Client: The target is a 2Fe-2S ferredoxin-type domain-containing protein from Cyanobacteriota.

Target sequence: MTVKVQFLPHSITIEAQPGELILEVAQKAGVFIPTGCLMGSCHACEVELGEGNPVCSCIKVIPAGSDFLNIYVYSDPVW

Starting minibinder: GPPYRVRLIAIKKDGSEEVIDLPLREGESERRRFRLAKGRSVIVFVKVLDRRIKIQVQDRLGRKADVTFTSRSATVNVNELAERAANQ

Computed backbone of the complex, before any changes:
Amino acid sequence: MTVKVQFLPHSITIEAQPGELILEVAQKAGVFIPTGCLMGSCHACEVELGEGNPVCSCIKVIPAGSDFLNIYVYSDPVW
Amino acid sequence: GPPYRVRLIAIKKDGSEEVIDLPLREGESERRRFRLAKGRSVIVFVKVLDRRIKIQVQDRLGRKADVTFTSRSATVNVNELAERAANQ
Repeated sequence: MTVKVQFLPHSITIEAQPGELILEVAQKAGVFIPTGCLMGSCHACEVELGEGNPVCSCIKVIPAGSDFLNIYVYSDPVW
Repeated sequence: GPPYRVRLIAIKKDGSEEVIDLPLREGESERRRFRLAKGRSVIVFVKVLDRRIKIQVQDRLGRKADVTFTSRSATVNVNELAERAANQ
């Protein structure tokens, strides 16, 4: 039932359920993910799951079928 | 005025070369993801700000490298910038 989700490079782990919104799981874990349109079109909230599969965390949910998931988060540059 | 022009060149994991040409106006930004040789995953951020082309690469470990150009065009080798990020 639960998925152990690790956010990297932060090295923060949280237990989540399949079907929870990835952005909301990150918020619960204290991991900041940039947002923009919240509709999946601007790509600001993209994260990478596992082997580099990019998804929009604002519309994508934690997948079923595994008890562990790495989520890689990139930071917006400070220019 | 004419847009700034940024060319990103990368050797991908499969050994093929990818070339991406990005026209940008002042204040515009782009981001592109690469799966590089040796299995490295990176994201490249590009922005034109204050008449400068600013480029940052980040890898999955949060390591970063930056470069800034004062010209209206720039060509960047993504593999080299990613290596700089890895070495600080």

Consultant: Every structure and outcome here is predicted, and none rests on measurement.

Client: The first mutant combines Gln56Tyr and Arg60Val. Binder Gln56, on strand 5, rests against target Pro77 and Trp79. Binder Arg60, in a loop, forms a salt bridge with target Glu48, hydrogen-bonds to the Gly50 backbone and leans on Tyr72. What happens?

Consultant: It ranks far below the starting design, our baseline, and has no reliable placement on the target. Valine cannot replace arginine's polar contacts, though either substitution could be responsible.

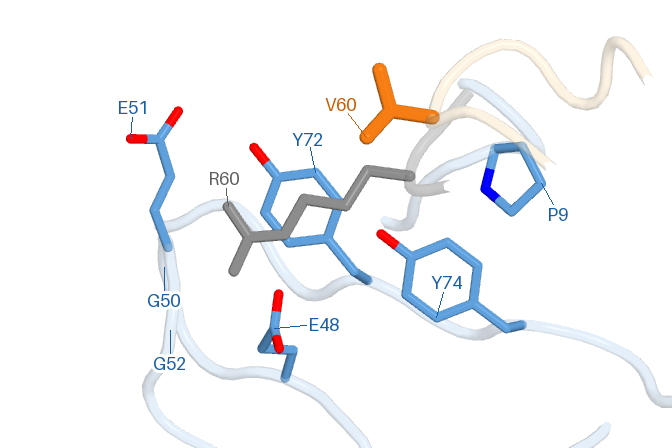
Arg60Val near target Glu48, Gly50 and Tyr72, with the old side chain gray, the new one orange and target residues blue. Here and below, any dashes link polar atoms that lie close in one sampled model; the text follows the consensus of the predictions, so the two can differ.

Client: What about Arg60Met alone, at that same contact with target Glu48, Gly50 and Tyr72?

Consultant: The modelled interaction gets much weaker, and the pose is uncertain. Methionine is long and flexible but uncharged, so length alone seems insufficient.

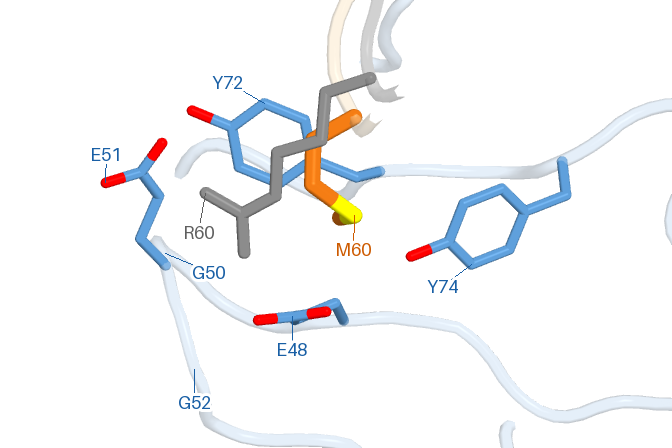
Arg60Met beside target Glu48, Gly50 and Tyr72.

Client: And if that arginine becomes lysine, Arg60Lys?

Consultant: This ranks lower. Lysine still lies against target Tyr72, but pairs with Glu51 instead of Glu48 and loses the Gly50 hydrogen bond. Its charge probably explains why it suffers less than methionine, while its single amine cannot reproduce the bonding of arginine's broad guanidinium group.

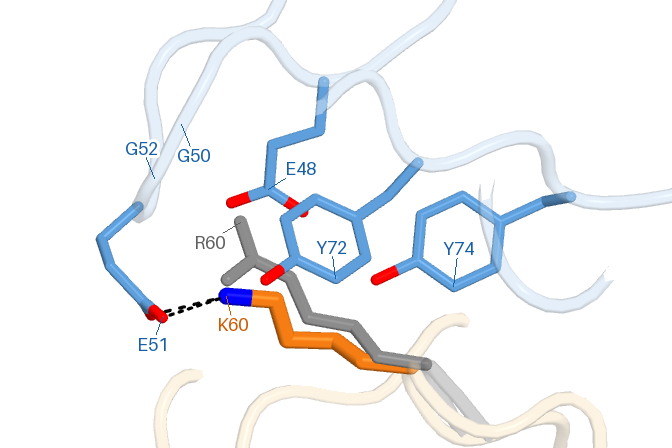
Arg60Lys with target Glu48, Glu51 and Tyr72.

Client: Ile55Leu and Gln58Arg both sit on strand 5. Binder Ile55 only grazes target Trp79, while binder Gln58 touches target Ser75 and hydrogen-bonds to its backbone.

Consultant: The pair ranks much lower, with no dependable pose. Arginine may fit poorly where glutamine meets the backbone, but its effect cannot be separated from the leucine's.

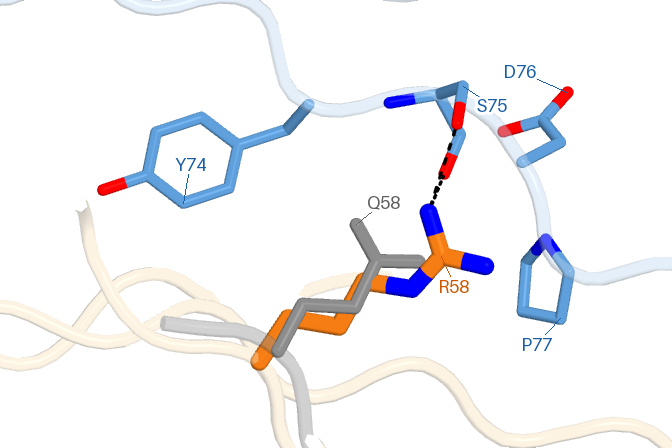
Gln58Arg near target Ser75 and Asp76.

Client: How does Arg31Val with Arg60Tyr fare? Binder Arg31, on strand 3, pairs with target Asp76, and binder Arg60 with target Glu48.

Consultant: The predicted interaction is far weaker, and no clear arrangement emerges. Neither replacement can form a salt bridge, a likely handicap against these acidic residues.

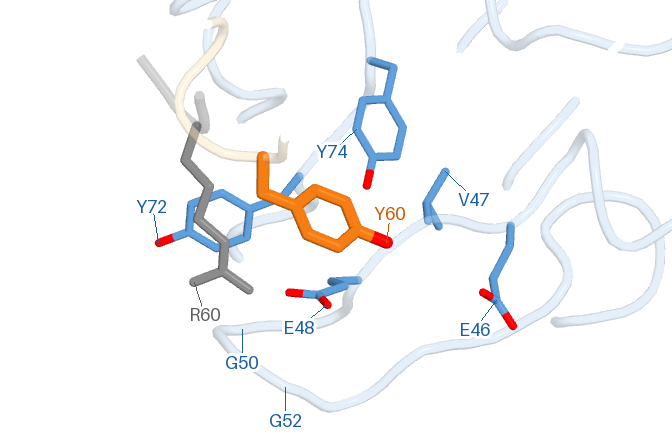
Arg60Tyr beside target Glu48, Gly50 and Tyr72.

Client: Gly62Ile changes a strand 6 residue that just brushes target Pro9.

Consultant: It ranks below the baseline, without a trustworthy pose. So faint a contact explains little; perhaps a branched side chain crowds the site or strains a backbone shape that glycine allows.

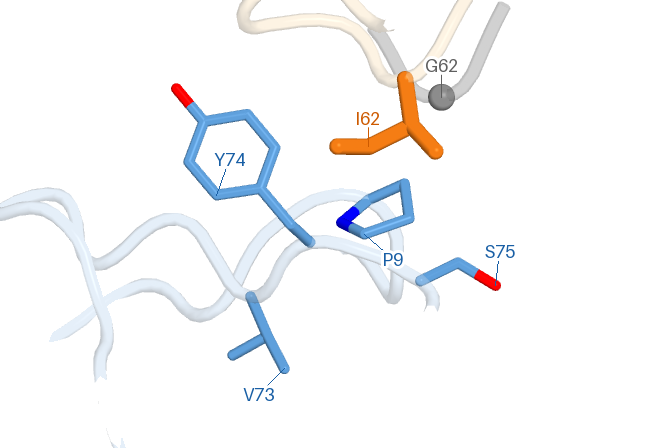
Gly62Ile near target Pro9, Tyr74 and Ser75.

Client: Take Arg31Lys with Gln58Leu. The old residues bond to target Asp76 and the Ser75 backbone, respectively.

Consultant: The ranking drops steeply, and the binder's position is unresolved. Lysine keeps the charge with less reach, and leucine's side chain cannot hydrogen-bond. Either could matter.

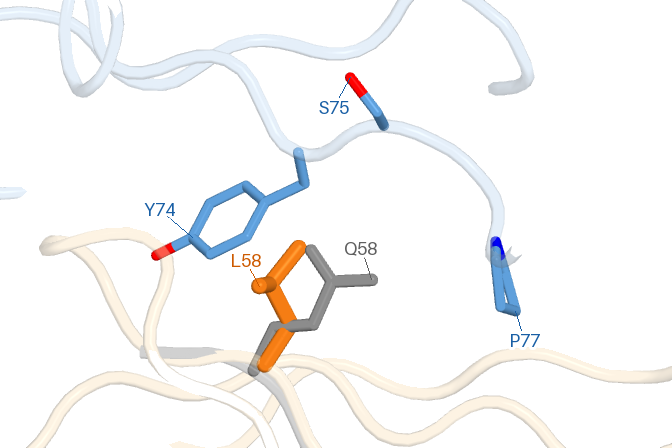
Gln58Leu with target Tyr74, Ser75 and Pro77.

Client: What of Ser41Thr with Arg51Lys? Binder Ser41, on strand 4, hardly reaches target Glu48 and Tyr74, and the binder's loop residue Arg51 has no lasting target contact.

Consultant: The ranking is essentially unchanged, so the baseline stays. Threonine skims the same residues and lysine finds no steady partner, although binder Arg33 slips off target Tyr74. Conservative changes at such marginal positions seem tolerated.

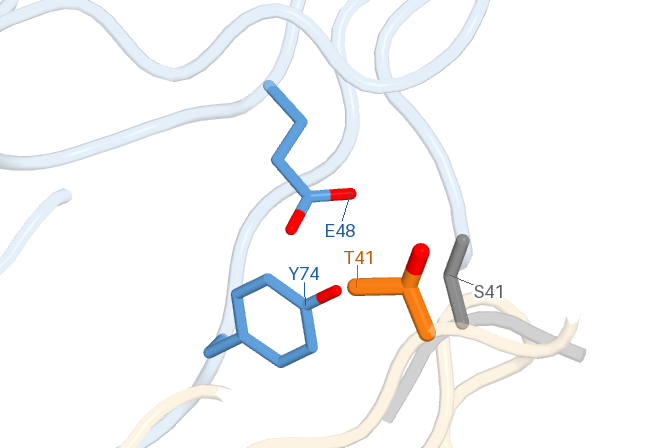
Ser41Thr near target Glu48 and Tyr74.

Client: Leu61Tyr alters a loop residue in glancing contact with target Pro9.

Consultant: It ranks about level and is not kept. Tyrosine also only brushes Pro9, so the ring apparently adds little. Binder Arg33 again loses its contact with target Tyr74.

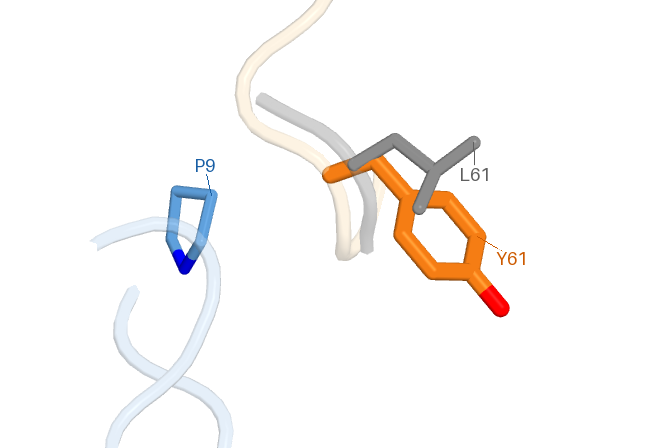
Leu61Tyr beside target Pro9.

Client: And Ser41Arg, replacing the serine that scarcely meets target Glu48 and Tyr74?

Consultant: The modelled interaction gets stronger, and this becomes the baseline. Arg41 forms salt bridges with target Glu48 and Glu51, lies against Glu51, and hydrogen-bonds to the backbones of Glu51 and Gly52. Binder Arg60 also gains a salt bridge to Glu51, while binder Arg35 moves its hydrogen bond from that residue's backbone to target Asn53. A long, positive side chain seems to reach an acidic loop that serine and threonine cannot fully engage.

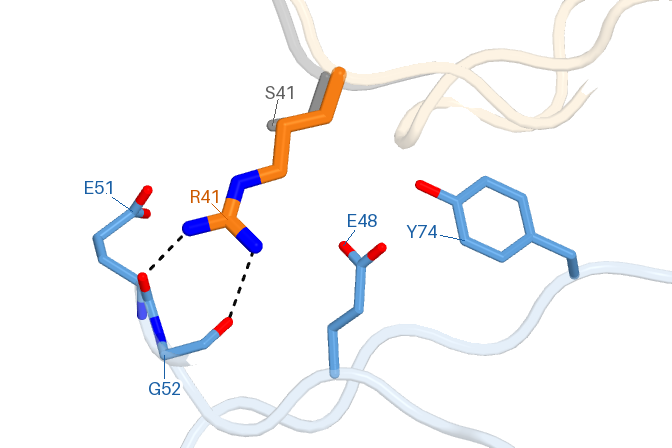
Ser41Arg with target Glu48, Glu51 and Gly52.

Client: Now Ile43Val comes with Leu61Tyr. Binder Ile43, on strand 4, sits against target Tyr74, and the leucine grazes target Pro9.

Consultant: This ranks higher, and both substitutions join Ser41Arg in the baseline. Valine retains the Tyr74 contact, tyrosine lightly touches target Pro9 and Tyr72, and binder Phe45 loses a contact with target Asp76. These shifts do not readily explain the gain. Leu61Tyr was neutral earlier, which hints at valine, but that was before Arg41 was present.

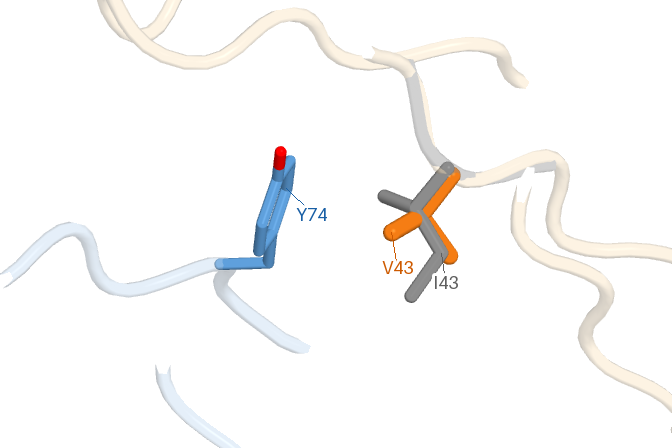
Ile43Val beside target Tyr74.

Client: What does Val43Pro do at that contact with target Tyr74?

Consultant: It ranks far lower. Proline still meets Tyr74, but binder Arg41 loses its salt bridge to target Glu48 and its close fit against Glu51. Binder Arg31 and Arg33 gain contacts with target His43 and Glu46, respectively, without compensating. Proline lacks a backbone amide hydrogen and may distort the strand carrying Arg41.

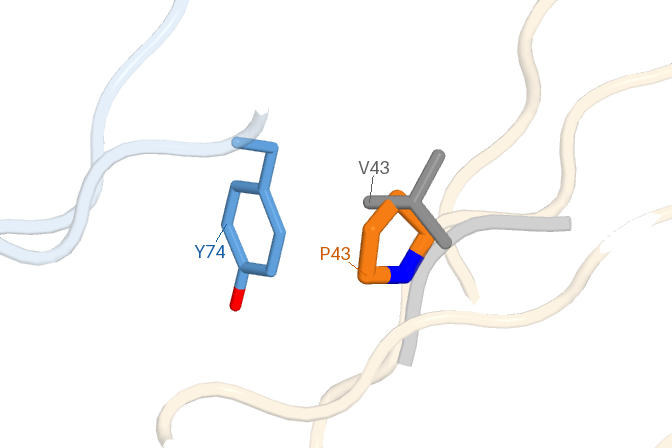
Val43Pro beside target Tyr74.

Client: Consider Gln58Glu with Arg60Lys. The glutamine bonds to target Ser75, and the arginine now engages target Glu48, Gly50, Glu51 and Tyr72.

Consultant: The computed interaction weakens greatly, leaving no convincing pose. Arg60Lys was already unfavorable alone, and glutamate may add repulsion near target Asp76.

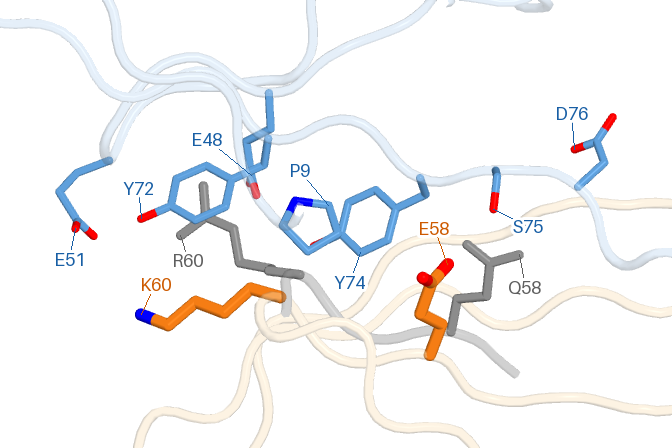
Arg60Lys and Gln58Glu among target Glu48, Glu51, Ser75 and Asp76.

Client: Arg41Trp replaces the arginine bonded to target Glu48, Glu51 and Gly52. How does it compare?

Consultant: It falls below the baseline. Tryptophan lies against both glutamates, but the salt bridges and backbone hydrogen bonds disappear. Bulk appears to be a poor substitute for charge here.

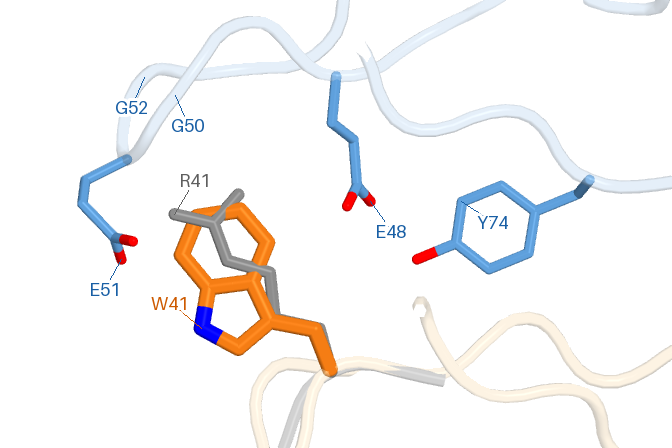
Arg41Trp with target Glu48, Glu51 and Gly52.

Client: And Arg33His with Phe45Val? Binder Arg33, on strand 3, pairs with target Glu46 and Glu48, bonds to the Glu46 backbone, and touches Pro54 and Tyr74. Binder Phe45, on strand 4, rests on target Pro77 and Trp79.

Consultant: The modelled interaction gets weaker. Both replacements keep the nonpolar contacts and histidine hydrogen-bonds to Glu46, but the salt bridges go, as does binder Arg35's bond to target Asn53. New hydrogen bonds from binder Gln58 and Lys64 to target Ser75 do not make up the difference. Lost charge is a plausible cause, as is valine's smaller surface.

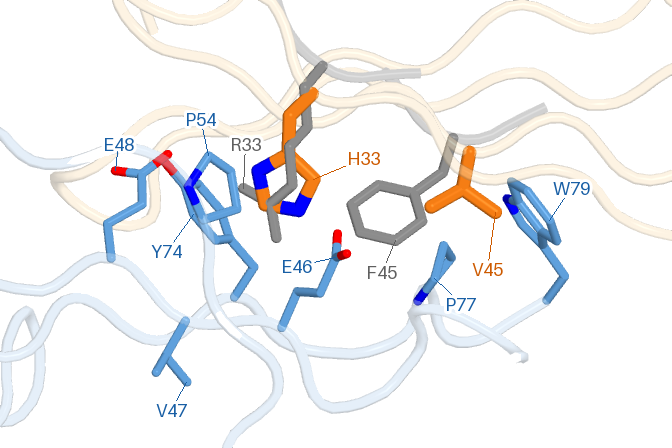
Arg33His and Phe45Val with target Glu46, Glu48, Pro77 and Trp79.

Client: Arg35Lys is paired with Arg60Glu. Binder Arg35, on strand 3, bonds to target Asn53, while binder Arg60 bridges target Glu48 and Glu51.

Consultant: That mutant ranks much lower. Lysine bonds to the target's Glu51 backbone instead. Glutamate keeps only the contact with target Tyr72, and the contacts of binder Arg33 and Arg41 rearrange. Placing a negative charge among acidic residues is the likeliest problem, though it is not isolated here.

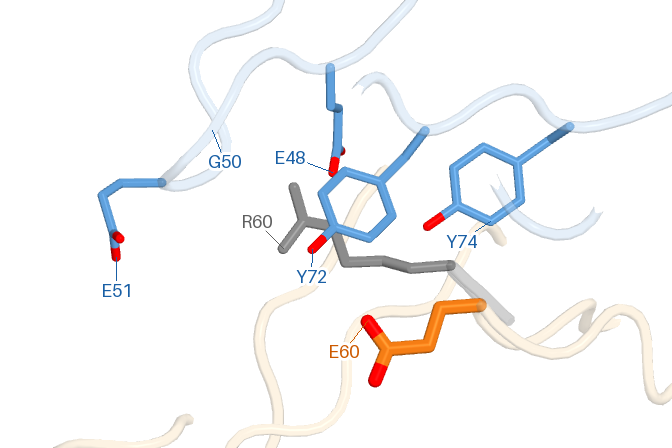
Arg60Glu near target Glu48, Glu51 and Tyr72.

Client: What about Arg33Lys with Arg60Tyr? Between them, these arginines pair with target Glu46, Glu48 and Glu51.

Consultant: A far weaker interaction is predicted, with no settled placement. Tyrosine removes a charge and lysine offers fewer hydrogen-bonding options, so both may contribute.

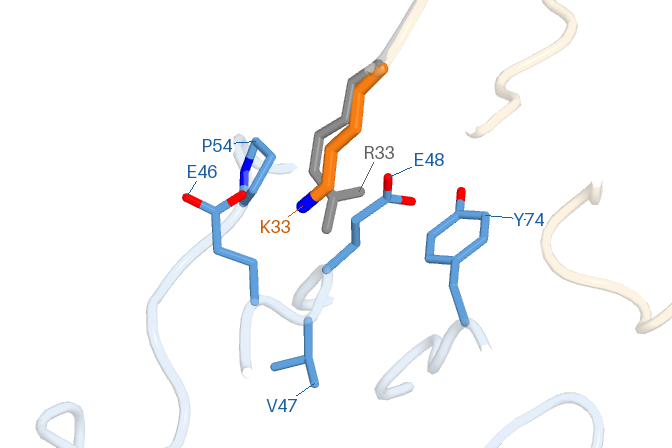
Arg33Lys, laid onto the earlier design's pose, near target Glu46, Glu48 and Tyr74.

Client: Arg31Asn and Arg41His change the binder's partners for target Asp76 and for target Glu48 and Glu51, respectively.

Consultant: Together they rank far lower. Asparagine makes no stable contact, histidine only rests against target Gly52, and binder Arg60 loses its bridge to target Glu51. These shorter, largely neutral side chains probably lack both reach and charge.

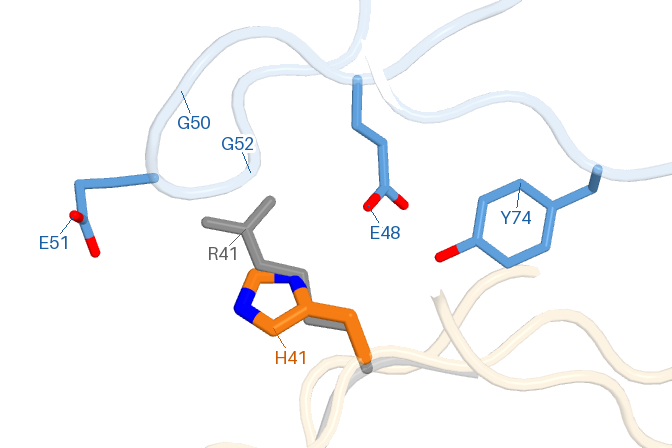
Arg41His with target Glu48, Glu51 and Gly52.

Client: And Arg60Glu alone, where arginine meets target Glu48, Gly50, Glu51 and Tyr72?

Consultant: The modelled interaction weakens sharply, and no pose is reliable. Reversing this charge is enough for a large loss without Arg35Lys, consistent with repulsion from the target's glutamates.

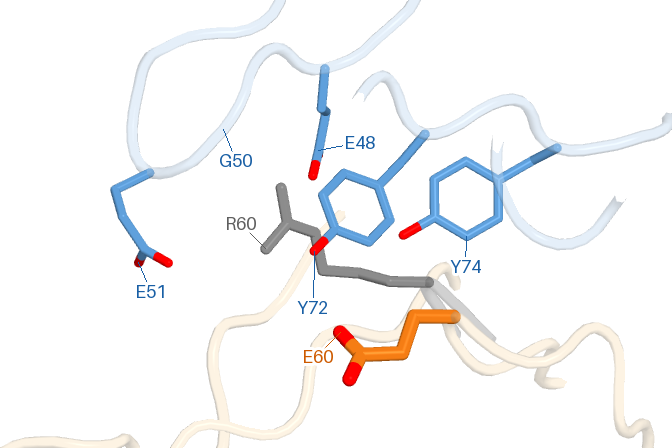
Arg60Glu beside target Glu48, Gly50, Glu51 and Tyr72.

Client: Which design comes out best overall?

Consultant: The one carrying Ser41Arg, Ile43Val and Leu61Tyr. It ranks far above the start, and its interface is predicted with confidence.

Final sequence: GPPYRVRLIAIKKDGSEEVIDLPLREGESERRRFRLAKGRRVVVFVKVLDRRIKIQVQDRYGRKADVTFTSRSATVNVNELAERAANQ

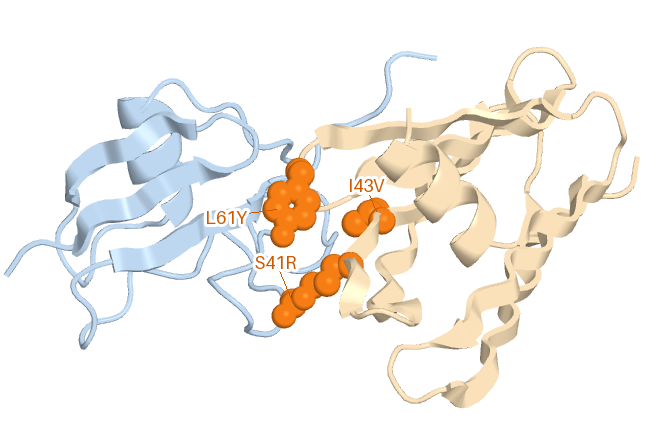
The whole final complex, with the target pale blue, the binder pale orange and the side chains that differ from the start as orange spheres.

Client: So what does this target want from a binder?

Consultant: The predictions favor long, positive side chains facing its acidic residues. The clearest cases are binder Arg41 and Arg60, which both pair with target Glu48 and Glu51 and hydrogen-bond to the nearby backbone. At position 60, even lysine falls short. Binder Arg31 and Arg33 extend the pattern to target Asp76 and Glu46, while binder Arg35 and Gln58 supply hydrogen bonds to target Asn53 and Ser75. Support for those four is less direct, because they change only in combinations.

Nonpolar contacts complete the modelled interface. Binder Val43 offers a compact hydrophobic side chain to target Tyr74. Binder Phe45 and Gln56 cover target Pro77 and Trp79, with binder Lys47 and Lys54 also against that tryptophan. Position 61 of the binder accepts leucine or tyrosine.

The predictions argue against neutral or acidic replacements for Arg60, uncharged bulk in place of Arg41, proline in the strand at position 43, and a bulky residue such as isoleucine in place of the binder's Gly62.